Variants of a minibinder against the tyrosine recombinase XerC

The starting design is a 90-residue minibinder that sits with its first helix against a helical patch of the target, the tyrosine recombinase XerC from Bacteroidales, and its third strand beside a target loop. Nothing here has been measured: the structures and the effects of mutations are all computational predictions.

Target sequence: MVNDFLDYLRYERRRSPKTVVSYECSIREFENFFRHLDSGLDWPTVDEDIVRDWMEHLVDGGMEASSVGTRFAALRSLFRFALARHYVERDPTYRLEPPKVRKRLPVFLKESEMNRLLDDLPWGDSFEEVRDKAIITMFYETGIRVSELTGLNDVDIDSNNHQLKVTGKGNKQRVVPYGDELAQTLRHYMAVRDREVPRHAEAVFVTPRGDRVTTEEVRRRVKAKLSLVSTQKKLSPHVLRHTFATAMLNHGASIESVRRLLGHASASTTEVYTHTTFEQLRRVYKNAHPRA

Starting binder sequence: MPDKVKVSIDQKGDTARAIIRDMDGNELAEYFEEGKTALILAVFFVLDFLEENDIEDVELSVKFKSGRIMRGKLKKKEIWPFVQKGMELE

This is the structural model for those sequences.
């Protein structure tokens, strides 16, 4: 296939020897790439994903977009020839575009950004401001999901032991420790809530009318507050959860402990923590979380 | 939201980039992280995405620091053991 294409370039298209060598180099570089990927791959079995992976490999190696584009053009020329001469049944380059320059954006907040948000910005005294601060503090100190936070009832909070019972997808439950800052923030929020809001539900976090907050409302409020300290375009509670995981891992928490805190562990629908097992998790949390 | 996705995770030095695509190649999500734990955090992002969207089936490709690539057709629960095995070979 490749030798026939190079002869096509030499004798039918009458390309210069220098151009033919350039095309050959690009094609052999791609061949070397896919043969190291899987020795069972051959030209008829090369698909769109393999070509995309090759172009991403070139970009990751530091190659300029124009140079990747030139290599892609050589490969597209090969596959168009191969399709026309029936060496392949389809052209895997047909729907592809050369890679464009992509903006690399972190999907977490720095500790300094979180400290500025929680410590330095002027939080108001209104119910909604007190609630929003409690919500953000809880996401950052526990890493729970938005649906898990909105699903919390007062009975799920053990204020004496600084822990939450969290119910995730599939009614899977876990116990998550928290620190003195969240404990103080929750006490303040609940005092303001109980004084100022006519509650209709057992939900921890409620609207001014007393209904359980929706996940959509929480996302909107969190986005608004995070926007005061970050210019990232996708600000949500998920950013705080990743910020939690980042902080824990960077301060030496074990991967298994962070997986358990995030709820990525066992698929059991009923999870019973022994006293000893949970105290180990609490110790990891206390030693690793910046605000613990 | 699709019931199956393609995931690529690319580790480069102290960085990791995860891209989640549908089976037609449209990008659904992107994650980038820096630091010595970047690969682990990229895997956590993928696991969260899959759980939030009820996605069980994944075509995973992981490129490690060495340039070595591991590919697999996996269930969600198999992703971490698969990546962990690849990390141990580094």
């Amino acid at each position: 296939m490749v030798n026939d294409f190079l002869d096509y370039l030499r004798y039918e298209r009458r390309r210069s020897p220098k151009t033919v060598v350039s095309y050959e180099c690009s094609i052999r570089e791609f061949e070397n790439f896919f043969r190291h990927l899987d020795s069972g791959l051959d030209w008829p079995t090369v698909d769109e994903d393999i070509v995309r992976d090759w172009m991403e490999h070139l970009v990751d190696g530091g190659m300029e977009a124009s140079s990747v584009g030139t290599r892609f053009a050589a490969l597209r020329s090969l596959f168009r020839f191969a399709l026309a001469r029936h060496y392949v049944e389809r052209d895997p380059t047909y729907r592809l575009e050369p890679p464009k320059v992509r903006k690399r954006l972190p999907v977490f907040l720095k500790e300094s950004e979180m400290n500025r948000l929680l410590d330095d910005l002027p939080w108001g005294d209104s119910f909604e401001e007190v609630r929003d601060k409690a919500i953000i503090t809880m996401f950052y100190e526990t890493g729970i999901r938005v649906s898990e936070l909105t699903g919390l009832n007062d009975v799920d909070i053990d204020s004496n032991n600084h822990q939450l019972k969290v119910t995730g997808k599939g009614n899977k439950q876990r116990v998550v420790p928290y620190g003195d800052e969240l404990a103080q923030t929750l006490r303040h929020y609940m005092a303001v809530r109980d004084r100022e809001v006519p509650r209709h539900a057992e939900a921890v976090f409620v609207t001014p009318r007393g209904d359980r907050v929706t996940t959509e409302e929480v996302r909107r409020r969190v986005k608004a507050k995070l926007s005061l300290v970050s210019t990232q375009k996708k600000l949500s509670p998920h950013v705080l959860r990743h910020t939690f995981a980042t902080a824990m891992l960077n301060h030496g928490a074990s991967i298994e402990s962070v997986r358990r805190l995030l709820g990525h562990a066992s698929a059991s629908t009923t999870e019973v923590y022994t006293h000893t097992t949970f105290e180990q998790l609490r110790r990891v949390y206390k030693n690793a979380h910046p605000r613990a | 939201m699709p019931d199956k996705v393609k995931v690529s995770i690319d580790q480069k030095g102290d960085t990791a980039r995860a891209i989640i695509r549908d089976m037609d190649g449209n990008e659904l999500a992107e994650y980038f992280e820096e630091g010595k734990t970047a690969l682990i955090l990229a895997v956590f992002f993928v696991l969260d995405f899959l759980e939030e969207n009820d996605i069980e089936d994944v075509e995973l490709s992981v490129k490690f620091k060495s340039g070595r690539i591991m590919r697999g057709k996996l269930k969600k629960k198999e992703i971490w053991p698969f990546v962990q095995k690849g990390m141990e070979l580094e």

On the binder's first helix, Ile40, Leu41 and Phe44 cover a largely nonpolar target surface that includes Ala245, Leu249, Ile255, Val258 and Leu262. Binder Thr37 and Trp80 flank them. Binder Asp48 forms salt bridges with target Arg145 and Arg241, and binder Asp54 pairs with target Lys169. The binder's third strand lays Tyr31, Phe32 and Glu33 along target Leu105 to Phe108. This design is the first lead, and each mutant is made from the current lead and compared with it.

1. Q: Is the K6R+T37F mutant predicted to bind more tightly or more loosely than the starting design?
A: Far more tightly, and it becomes the current lead. Binder position 6, on the first strand, has no lasting contact with the target as lysine or arginine. Position 37, in a loop, rests against target Leu249 before and after, while binder Tyr31 loses target Val107 and binder Asp48 loses target His238. A phenyl ring plausibly covers a leucine better than small, polar threonine can, although the two mutations are not tested separately.

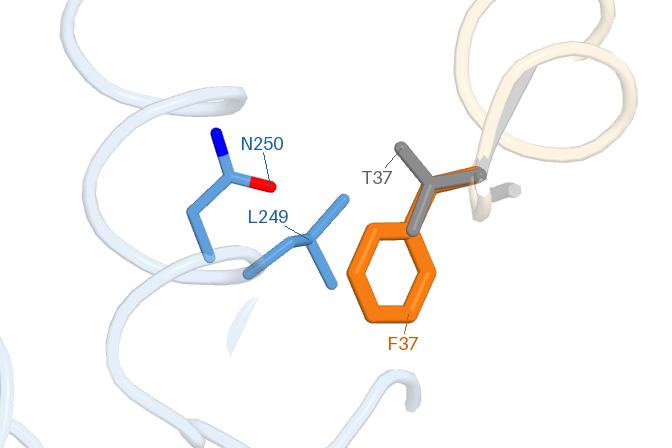
T37F beside target Leu249 and Asn250, with the old binder laid onto the new pose, the old side chain gray, the new one orange and target residues blue. The close-ups each come from a single predicted structure, whose polar contacts are dashed; the description keeps to bonds found in a majority of the models.

2. Q: What is the net effect on binding of D3H+F44L?
A: A large predicted loss, so the lead stands. In a binder loop, Asp3 hydrogen-bonds to target Ser16 and Thr19, and His3 keeps neither bond. On the first helix, Phe44 nestles among target Val258, Arg259, Leu262 and His264, whereas Leu44 meets Ile255 instead, and the binder settles differently. Leucine is probably too small to fill the ring's place, but either mutation could contribute.

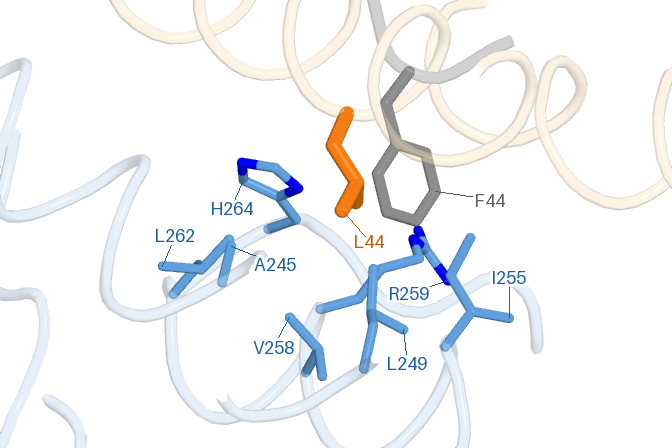
F44L among target residues including Ile255, Val258, Arg259, Leu262 and His264.

3. Q: With A29G+D48Q, does the binder become less sticky toward the target?
A: Yes, it is predicted to be much less sticky, and both mutations are dropped. In the lead, Ala29 on the third strand only grazes target Val101, while Asp48 on the first helix pairs with target Arg145 and Arg241 and hydrogen-bonds to His264. The mutant cannot be placed reliably, so its contacts are unknown. Removing the negative charge beside those arginines is a likely cause, though flexible glycine may also weaken the strand.

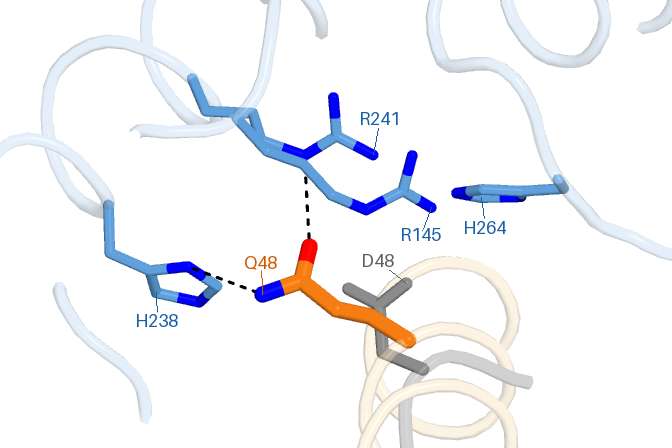
D48Q with target Arg145, His238, Arg241 and His264.

4. Q: Does the D3N mutant bind more tightly or more loosely than the current lead?
A: Neither; it is expected to bind about as well, and the lead stays. Binder Asn3 gives up the hydrogen bonds that aspartate makes to target Ser16 and Thr19. They therefore seem to matter little, which points toward F44L as the costlier change in mutant 2, although histidine at position 3 is not tested alone.

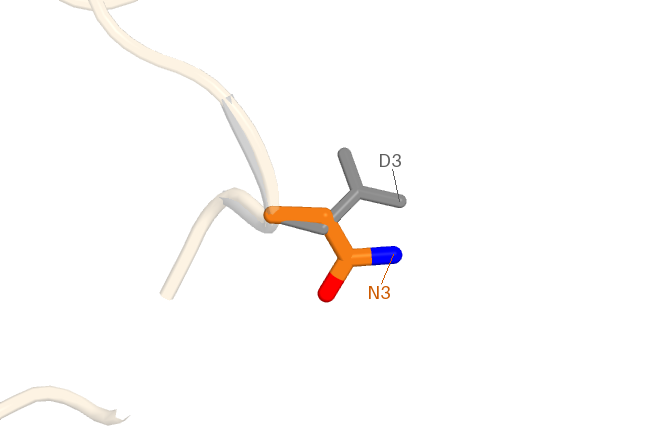
D3N, with the old binder overlaid on the new pose and no target residue near enough to draw.

5. Q: What net change in binding comes with L28Y+N53S?
A: Essentially none is predicted, and neither mutation is kept. Leu28, on the binder's third strand, brushes target Ser66, Gly69, Thr70 and Ala73, and tyrosine brushes only Thr70. On the first helix, Ser53 loses asparagine's faint touch on that same threonine. Elsewhere, target His242 gains a hydrogen bond with binder Tyr31 and loses contact with binder Phe45. Both mutated positions appear peripheral.

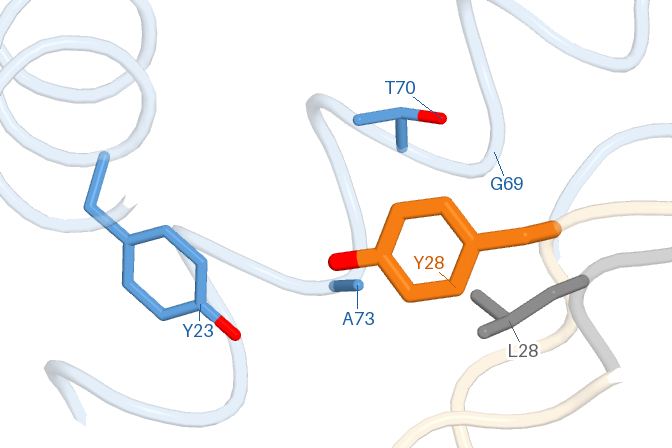
L28Y near target Tyr23, Gly69, Thr70 and Ala73.

6. Q: Does M1L make the binder less sticky?
A: No, it is modelled as about equally sticky, so the lead is unchanged. Met1, at the binder's tip, makes a backbone hydrogen bond with target Ser22 and leans on Thr70, while leucine finds no regular partner. As with position 3, contacts at this end of the chain seem dispensable.

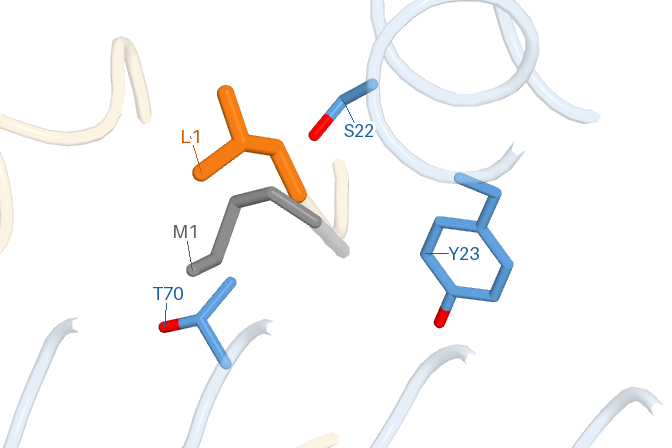
M1L near target Ser22, Tyr23 and Thr70.

7. Q: Is binding tighter or looser with E34F?
A: Neither; predicted binding is much the same, and Glu34 stays. This third-strand binder position lies against target Pro106 with either side chain. The ring finds no additional partner, which may be why a more hydrophobic residue brings no advantage.

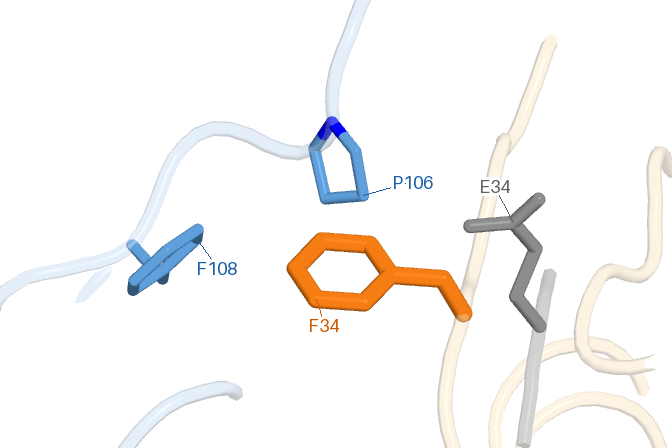
E34F beside target Pro106 and Phe108.

8. Q: What does P2G do to binding overall?
A: It has no clear computed effect and is not carried forward. Pro2, in the binder's opening loop, skims target Thr19 and Tyr23, and glycine loses even that. Trading a rigid residue for a flexible one at so little cost again suggests that this loop bears little load.

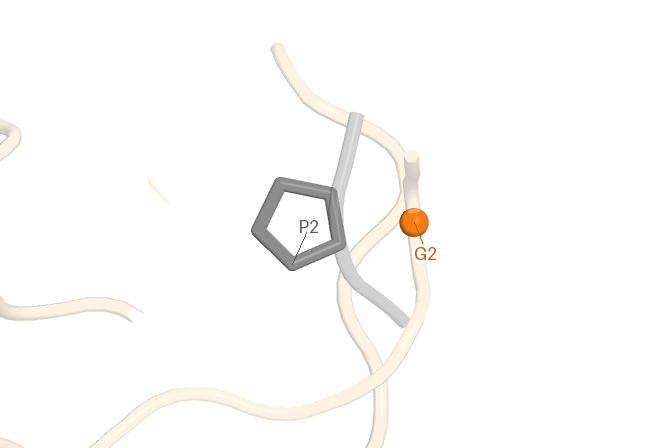
P2G, with the old binder overlaid on the new pose and no target residue within drawing range.

9. Q: Is the binder less sticky with E33D?
A: No, it is predicted to be stickier, and this mutant becomes the current lead. Glu33, on the binder's third strand, touches and hydrogen-bonds to target His242, whereas the shorter aspartate only grazes Pro106 and Phe108. Binder Tyr31 now rests on target His242, binder Asn26 meets target Ala73, and binder Asp24 makes a backbone hydrogen bond with target Arg80. The aspartate's own contacts do not explain the gain; it may let other residues fit better.

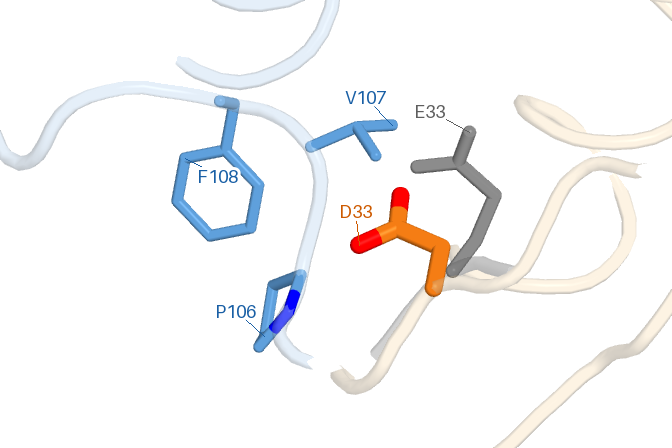
E33D beside target Pro106, Val107 and Phe108, with the old binder laid onto the new pose.

10. Q: Does the L41M mutant hold the target more tightly or more loosely than the current lead?
A: Neither, by prediction, so Leu41 remains. On the binder's first helix, leucine contacts target Ala245, Thr246 and Leu249, while methionine contacts His242 and Ala245. The binder moves, its Asp24 and Asn26 lose their new contacts, and its Arg17 approaches the like-charged target Arg104. The site seems to accept either of these similarly sized nonpolar side chains.

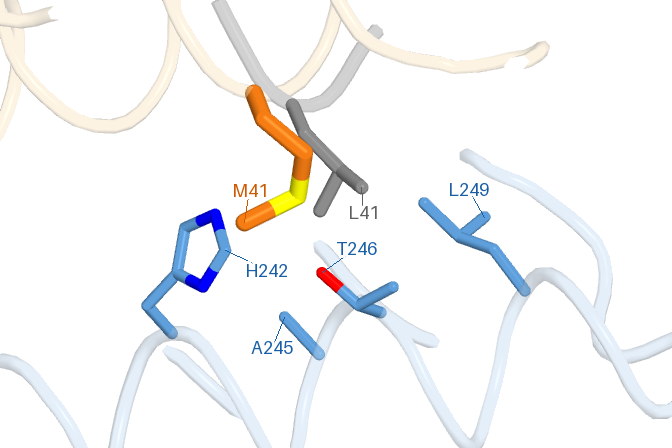
L41M among target His242, Ala245, Thr246 and Leu249.

11. Q: On balance, how does F37I+F45Y affect binding?
A: It gives a large computed loss, and the lead stands. Binder Phe37 covers target Leu249 and Asn250, whereas isoleucine meets Thr246 and Leu249. On the first helix, Phe45 has no consistent partner in the lead, and tyrosine just reaches target His238. Binder Leu41 also loses target Leu249, and the contacts of binder Asp24 and Asn26 disappear. Branched isoleucine may be a poor substitute for a flat ring, but the added hydroxyl at position 45 could share the blame.

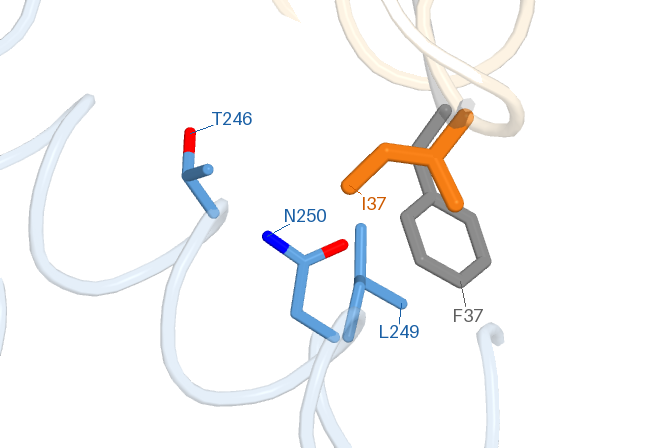
F37I beside target Thr246, Leu249 and Asn250.

12. Q: Does R17L+Y31Q leave the binder less sticky?
A: No, it is modelled as stickier and becomes the current lead. On the binder's second strand, Arg17 has no stable partner, while leucine lies against target Arg104. On the third strand, glutamine replaces tyrosine's packing against target His242 with hydrogen bonds to His238 and His242. The binder repositions, gaining a salt bridge from its Glu30 to target Arg102 and shedding contacts made by its Asp24, Asn26 and Glu52. Less positive charge near an arginine-rich loop and a polar partner for the histidines could both help; their shares cannot be separated.

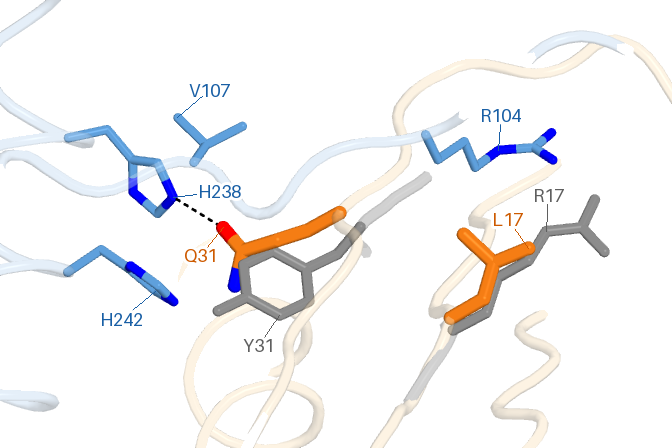
Y31Q and R17L with target Arg104, Val107, His238 and His242.

13. Q: Does F37L tighten or loosen binding?
A: It loosens predicted binding, so Phe37 is retained. Either side chain in this binder loop touches target Leu249, so the partner alone does not explain the difference. The broader ring probably covers that surface more fully. This single mutation shows a preference for phenylalanine over leucine, consistent with the poorer showing of the threonine and isoleucine designs.

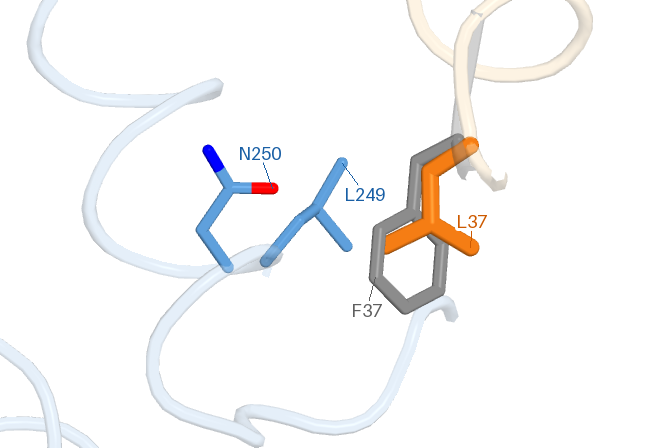
F37L beside target Leu249 and Asn250, with the old binder overlaid on the new pose.

14. Q: What is the net effect of E52R on binding?
A: A predicted net loss, and the lead is kept. Glu52, on the binder's first helix, lightly touches target Lys169, while arginine lies against target His238 and hydrogen-bonds to it. The likely problem is the charge reversal near target Lys169 and Arg145, which could outweigh the new bond.

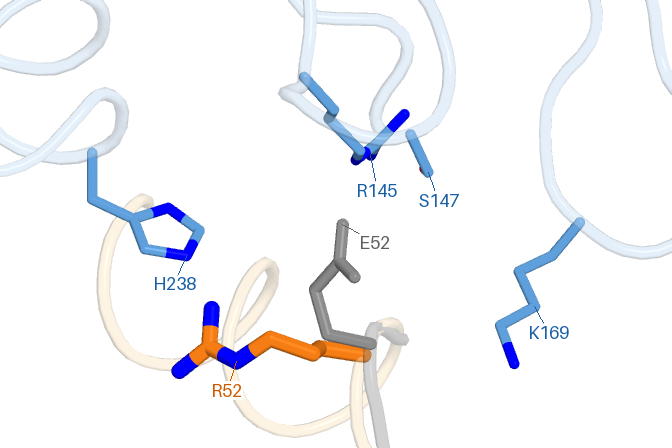
E52R with target Arg145, Ser147, Lys169 and His238.

The best design in the series is mutant 12, which carries K6R+R17L+Y31Q+E33D+T37F. It is predicted to bind far better than the start, with a confidently modelled interface.

Final binder sequence: MPDKVRVSIDQKGDTALAIIRDMDGNELAEQFDEGKFALILAVFFVLDFLEENDIEDVELSVKFKSGRIMRGKLKKKEIWPFVQKGMELE

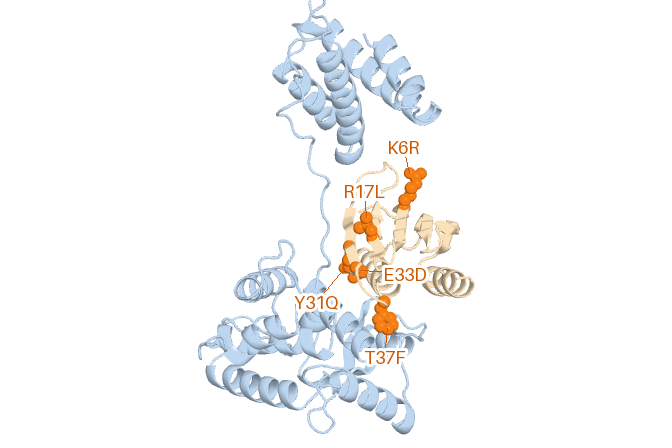
The whole final complex, with the target pale blue, the binder pale orange and side chains that differ from the start as orange spheres.

Against this target, the predictions favor a nonpolar center bordered by acidic residues. The center has aromatic binder Phe37 on target Leu249 and binder Phe44 among target Val258, Arg259, Leu262 and His264. Binder Ile40 and Trp80 support it, and position 41 takes leucine or methionine. At the border, binder Asp48 pairs with target Arg145 and Arg241, binder Glu51 with target Arg145, and binder Asp54 with target Lys169.

Along the binder's strands, the favored combination is Leu17 against target Arg104, Glu30 paired with target Arg102 and Arg104, Phe32 on the same target loop, and Gln31 bonded to target His238 and His242. Aspartate is preferred to glutamate at binder position 33, where it hydrogen-bonds to target His242 in the final design.

The predictions argue against smaller side chains at binder position 37 and a positive charge at 52. On the evidence of paired mutations, they also disfavor shrinking Phe44 or neutralizing Asp48. Single changes at the binder's first three positions, like those tried at 28, 34 and 53, make little predicted difference.